# A minibinder for flagellar protein FliS

The target was flagellar protein FliS from a Spirochaetaceae bacterium.

Target sequence: MAIRINYEDDIFLLQTMIKTTRAAVQLDVDGELFRDKIIEDLMFIHTTVQKLFRGLHENRKLLRRTEYLRSIMLAKSALIEVLEICLDSSSPLYAHLASYTARLRACRAEHHEDIDDIRTVLQHGDGDEPDDEDVVSQEEFLSLLQQDEDESAQD

Starting binder: MSKKAKKFLEEAIEALKKGDKKAIKKLKKKAEEIVDDGEAEDLYDALEELAEAMGADELGEVIEAFRSKDDPKKTKKFAEKLLDYLEKQ

In silico complex, binder last:
Amino acid sequence: MAIRINYEDDIFLLQTMIKTTRAAVQLDVDGELFRDKIIEDLMFIHTTVQKLFRGLHENRKLLRRTEYLRSIMLAKSALIEVLEICLDSSSPLYAHLASYTARLRACRAEHHEDIDDIRTVLQHGDGDEPDDEDVVSQEEFLSLLQQDEDESAQD
Amino acid sequence: MSKKAKKFLEEAIEALKKGDKKAIKKLKKKAEEIVDDGEAEDLYDALEELAEAMGADELGEVIEAFRSKDDPKKTKKFAEKLLDYLEKQ
């Protein structure tokens, strides 16, 4: 029996962590208190959001996929807000996070691109699939990609 | 929790729910007085209960981090920023 992905619990955890991280970056009076924790939390949030987004992209028949895509888009938007605060040179955090600037900018750019992709999917709907030839091939490839990822993770 | 901190909490909940900017400004000064009186731990207890009352569950870890820092100057600034944070919600 395949392990079930619990998007609902993971999305809730992400939303909670993003809210907490946003509060930390907004309330850190002199930028010293949360420096290391902010980076750890941002990278965990980023990695987890991307894992869930990739899974939603590959799992096109997932029950409630559209709902989860909307939730991930909102999480990405909230994460971008936090990244903007961290990348603001007038923020007390900026100097403390300077060695991470390029990485944070790359994360921000990835989420902006993904939001555009999600908006396209939501506009056209999940059930609006192309011709049979393309749909079958794409589903088969997504299935194979999931198997390949599992074999690679065995490193 | 001290009487000062309990009164601060009750007044802060009322002021934030009503959006009373003058009351919030006075509460910032009351928080500073509580810290200046050496009662920062009671202030943090009040701030935790305030965050709960305002539905700001995200604040718990942030409040605890400042409590653990135990720096009166930072505590006074934090309390002011926290009230502004909750006002904007």

All structures and binding effects described here were computed, not measured.

## Trial 1: K81F

K81F was predicted to weaken binding. In the binder's fifth helix, both lysine and phenylalanine lay against target V29, so the ring found no new partner. With target D28 and D30 flanking that valine, a positive charge probably suited this loop better.

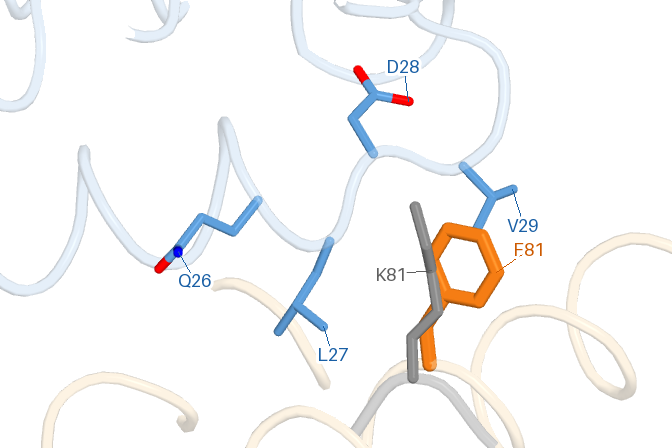
K81F beside target L27, D28 and V29, with the old side chain gray, the new one orange and target residues blue. Only one of the repeated predictions is pictured each time, with dashes for its possible hydrogen bonds; the text counts only contacts that most of the models share.

## Trial 2: E61A and V62E

This pair in the binder's fourth helix was inferior by the score. A61 gave up the glutamate's contact with target T20 and its salt bridge to K37. E62 kept the valine's neighbors, target A23, A24, L27 and F34, and hydrogen-bonded to the A24 backbone, but brought a charge into a nonpolar patch. Either mutation could have been responsible.

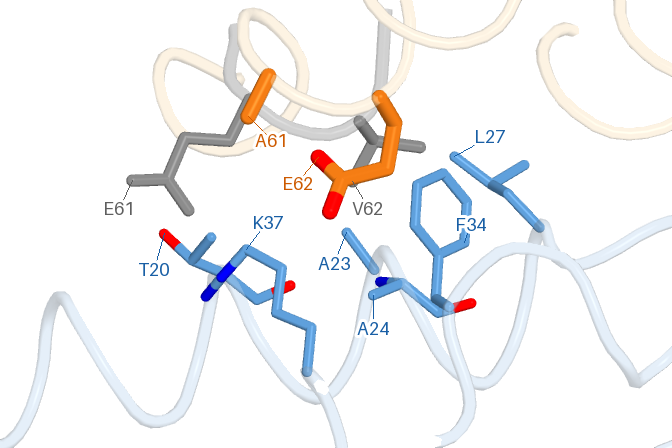
E61A and V62E with target T20, A23, A24, L27, F34 and K37.

## Trial 3: L59N

Predicted binding was sharply reduced by L59N. The leucine, in helix 4, had only grazed target A23 and L27, and the variant could not be placed reliably on the target. Such light contacts hardly explain the loss; the leucine may have supported the binder's own fold.

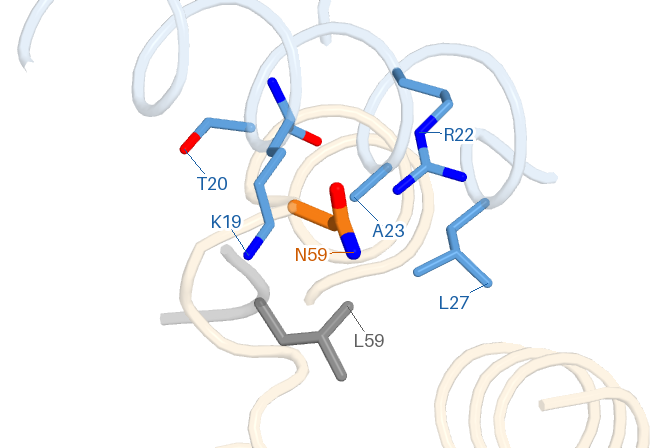
L59N, overlaid on the template's pose, near target K19, A23 and L27.

## Trial 4: L59D

L59D was predicted to destabilize the complex severely, again leaving the binding mode uncertain. Two short, polar replacements had now behaved alike, suggesting that the removal of leucine mattered more than the added charge.

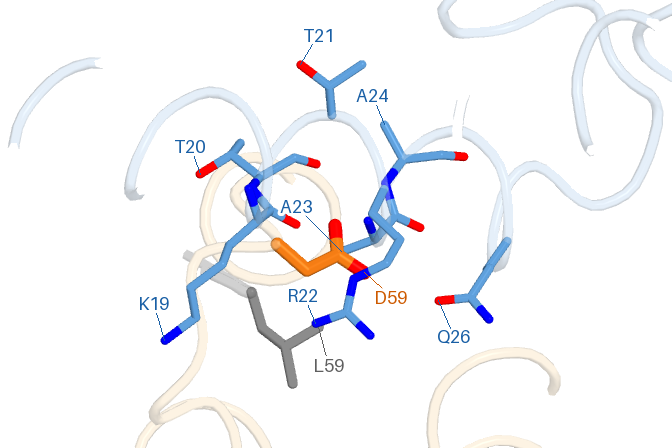
L59D, overlaid on the template's pose, near target T20, A23 and A24.

## Trial 5: V62I and F66A

Together, these helix 4 mutations were predicted to strengthen binding greatly, and the variant became the template. I62 retained target A23, A24 and F34, trading L27 for T20. Where F66 had covered target L27, V29 and L33, the alanine touched only F34.

Binder F78 now reached target L33, and the salt bridge to target D30 passed from binder K74 to K77. Removing a bulky ring while enlarging a nearby side chain may have let the helices seat better, though neither mutation was tested alone.

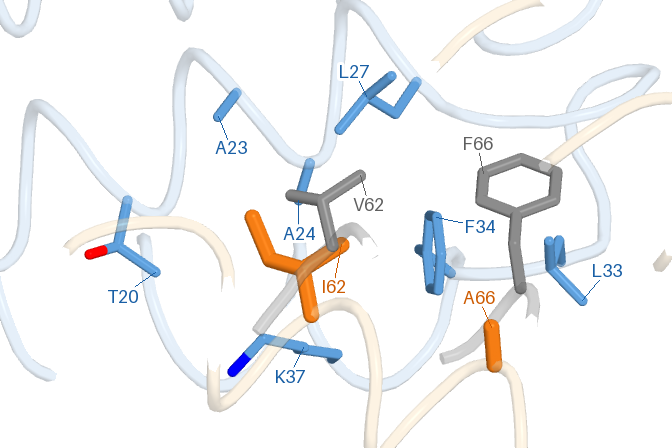
V62I and F66A among target T20, A23, A24, L27, L33 and F34.

## Trial 6: A66G and K77H

The predicted effect of A66G with K77H was strongly negative. Glycine left only a faint contact with target F34. In helix 5, histidine stayed against target V29 but lost the salt bridge to D30, which returned to binder K74. Binder F78 also lost target L33. Both glycine's poor helix propensity and the missing charge were plausible causes.

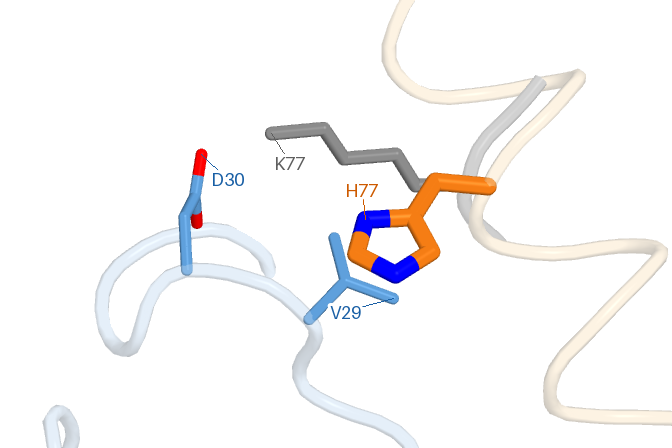
K77H beside target V29 and D30.

## Trial 7: L59F and Y85F

This variant was far inferior by the score. F59 made firmer contact with target A23 than leucine had, while F85, in helix 5, kept Q26 and L27 but lost A23. Those modest shifts did not explain the result. A need for leucine's particular shape would fit every substitution at 59, although the missing tyrosine hydroxyl could also have counted.

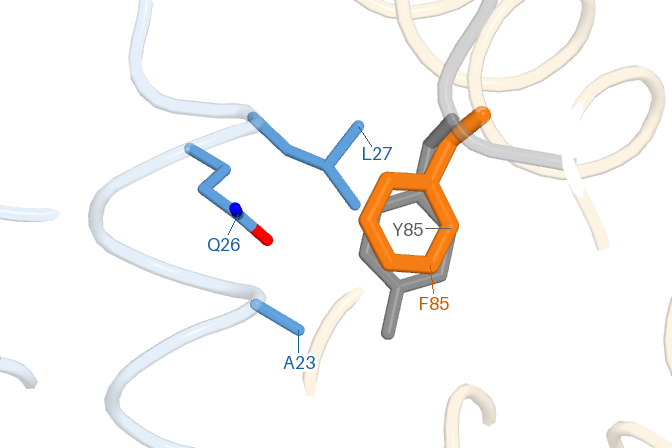
Y85F with target A23, Q26 and L27.

## Trial 8: E61W

E61W was predicted to weaken binding substantially. The glutamate had formed a salt bridge with target K37, despite sitting near the like-charged D41. Tryptophan touched target T20, A24 and K37, but that extra surface apparently could not repay the lost charge pair or the cost of fitting a large ring.

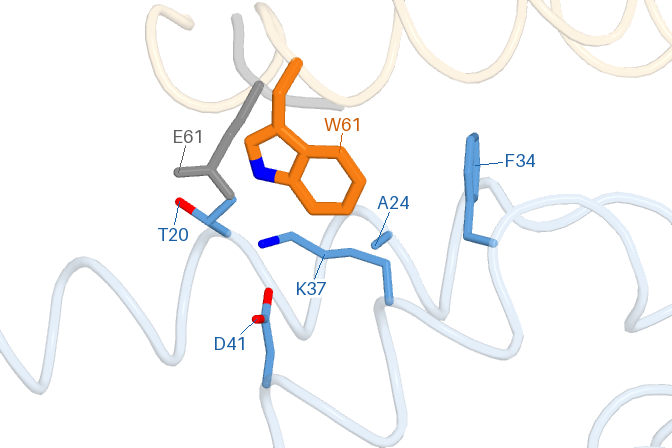
E61W with target T20, A24, K37 and D41.

## Trial 9: E58F and Y85L

With E58F and Y85L, predicted binding was essentially unchanged, and the template was kept. F58, in helix 4, still lay against target K19 and T20 but could not form the salt bridge to K19. L85 preserved the tyrosine's contacts with target A23, Q26 and L27. Unless the effects canceled, neither that bridge nor a ring at 85 was essential.

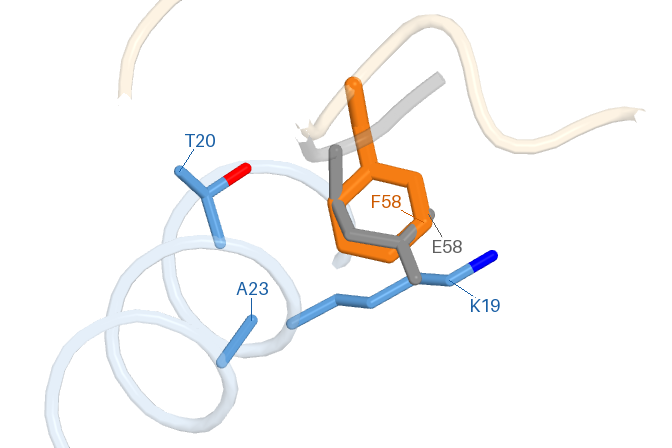
E58F beside target K19, T20 and A23.

## Trial 10: F78Y

F78Y was predicted to destabilize the complex markedly. From helix 5, the phenylalanine had engaged target L27, L33 and F34; tyrosine kept only L33 and picked up V29. Binder I62 lost target T20, and A66 lost F34. The hydroxyl was probably hard to accommodate in this hydrophobic cluster, displacing the ring.

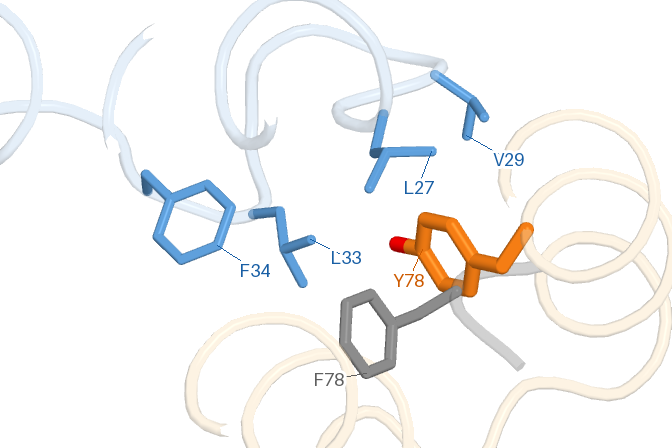
F78Y among target L27, V29, L33 and F34.

## Trial 11: E58N

The predicted effect of E58N was neutral, so the template stayed. Asparagine merely brushed target K19, T20 and A23, without a salt bridge, while binder E61 gained contact with target T20 and K37. This isolated change supported the idea that position 58 contributed little.

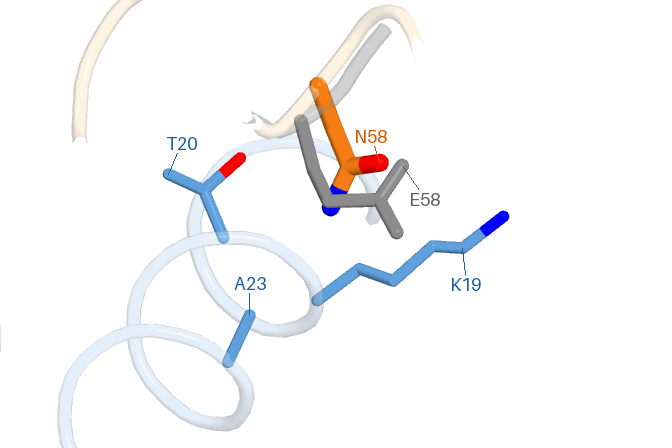
E58N beside target K19, T20 and A23.

## Trial 12: K69F

Predicted binding was improved by K69F, which was carried into the template. From the loop between binder helices 4 and 5, lysine had touched only target L33; phenylalanine reached F34 as well, as binder A65 and A66 drew away from it. Binder K77 also gained a salt bridge to target E32. The ring likely covered the two hydrophobic side chains better than lysine could.

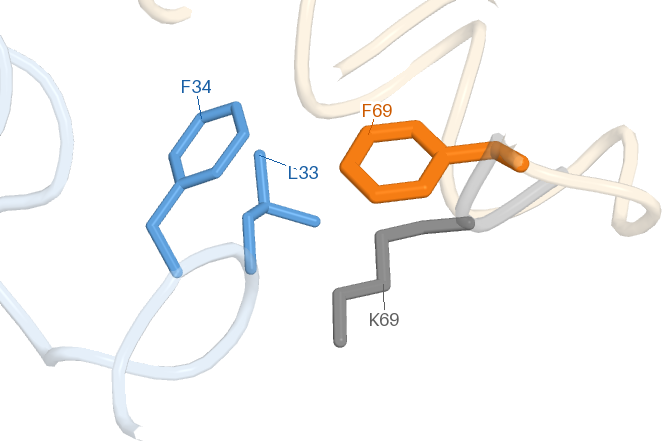
K69F against target L33 and F34.

## Trial 13: K74R

Predicted binding fell steeply with K74R. The helix 5 lysine had rested against target L33, whereas arginine formed a salt bridge with D30 instead. The nonpolar contact may have been worth more than an exposed ion pair. A bridge from position 74 to D30 had also appeared in trials 6 and 10, both with large predicted losses.

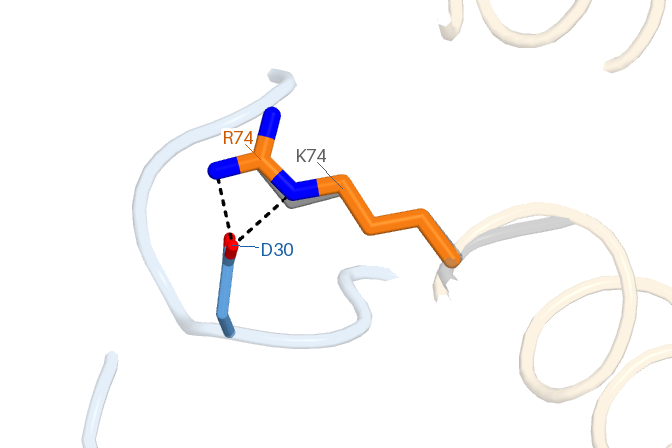
K74R near target D30, with the template overlaid on the variant's pose.

## Trial 14: F69T

F69T was inferior by the score. Threonine held on to target L33 but not F34, which binder A65 and A66 contacted again. Since lysine had missed F34 too, reaching that ring from the loop seemed to be phenylalanine's advantage.

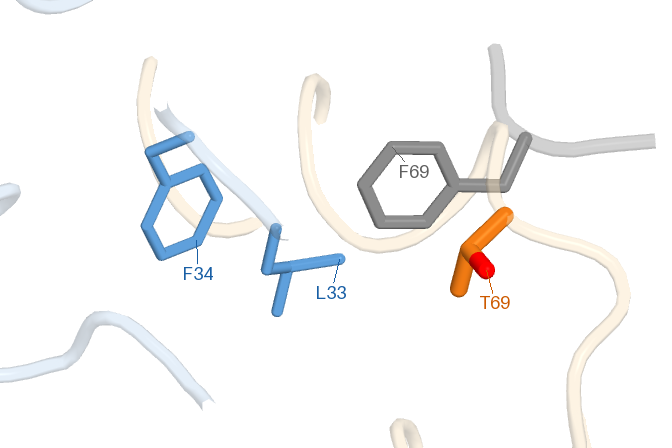
F69T beside target L33 and F34.

## Trial 15: K74W and Q89N

These mutations had a large negative predicted effect. W74 kept target L33 and added V29, while the C-terminal N89 skimmed target R22 and Q26, where glutamine had made no lasting contact. The binder shifted, and its E58, I62 and A65 lost target A23, T20 and K37, respectively. Tryptophan's bulk may have forced that movement, but its effect was not isolated.

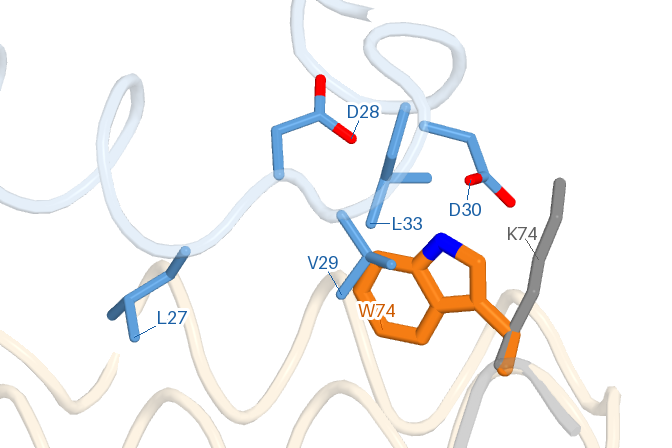
K74W near target V29, D30 and L33, with the template overlaid on the variant's pose.

## Trial 16: A65G and L82P

A65G with L82P was predicted to weaken binding drastically, and no dependable bound arrangement emerged. A65 had touched target K37 from helix 4, and L82 had touched target L27 from helix 5. Glycine loosens helices and proline breaks their backbone hydrogen bonding, so either could have undermined the binding face.

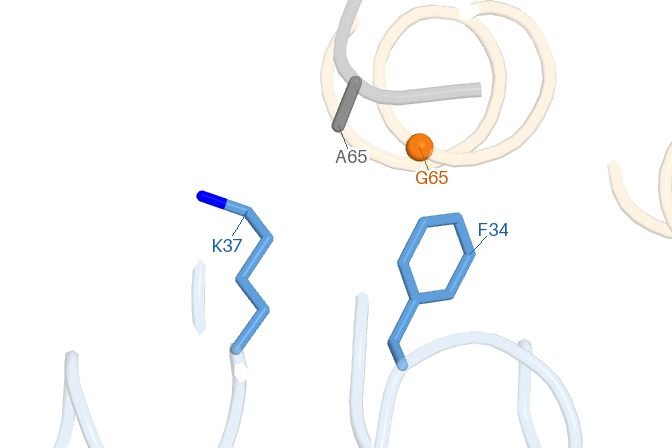
A65G, overlaid on the template's pose, near target F34 and K37.

## The final design

The best design, from trial 12, carried V62I, F66A and K69F. It was far superior to the start by the score, and its interface was predicted with confidence.

Final binder: MSKKAKKFLEEAIEALKKGDKKAIKKLKKKAEEIVDDGEAEDLYDALEELAEAMGADELGEIIEAARSFDDPKKTKKFAEKLLDYLEKQ

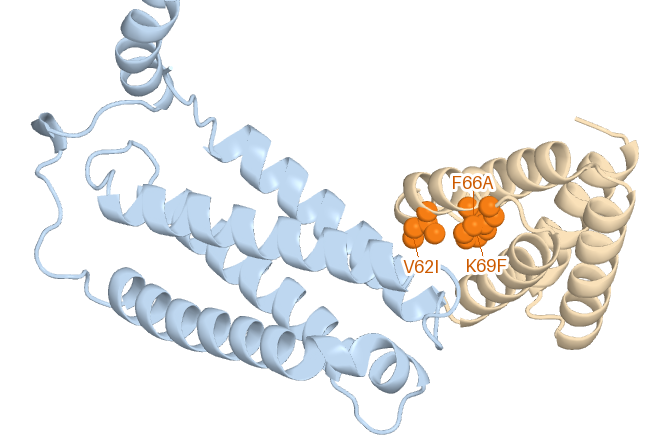
The final complex, with the target pale blue, the binder pale orange and the mutated side chains as orange spheres.

## What this target wants from a binder

The predictions favor well-fitted hydrophobic side chains over target A23, A24, L27, L33 and F34. Binder I62, paired with a small A66, served the target helix and F34. Phenylalanines at 69 and 78 covered L33 and F34, while F78, L82 and Y85 met L27. Leucine also appeared acceptable at 85.

Around that core, they favor keeping binder E61, near target T20 and K37, and the lysines at 74, 77 and 81. In the final model all three lysines touched target L33, with K77 bridging to E32 and K81 to D28 and D30. Binder D57 paired with target K19, and position 58 was permissive.

The predictions argue against replacing L59, adding a hydroxyl at 78, or placing bulkier residues at 61 or 74. Charge at 62 and glycine or proline in the binding helices also look best avoided, though these were only tested alongside other mutations.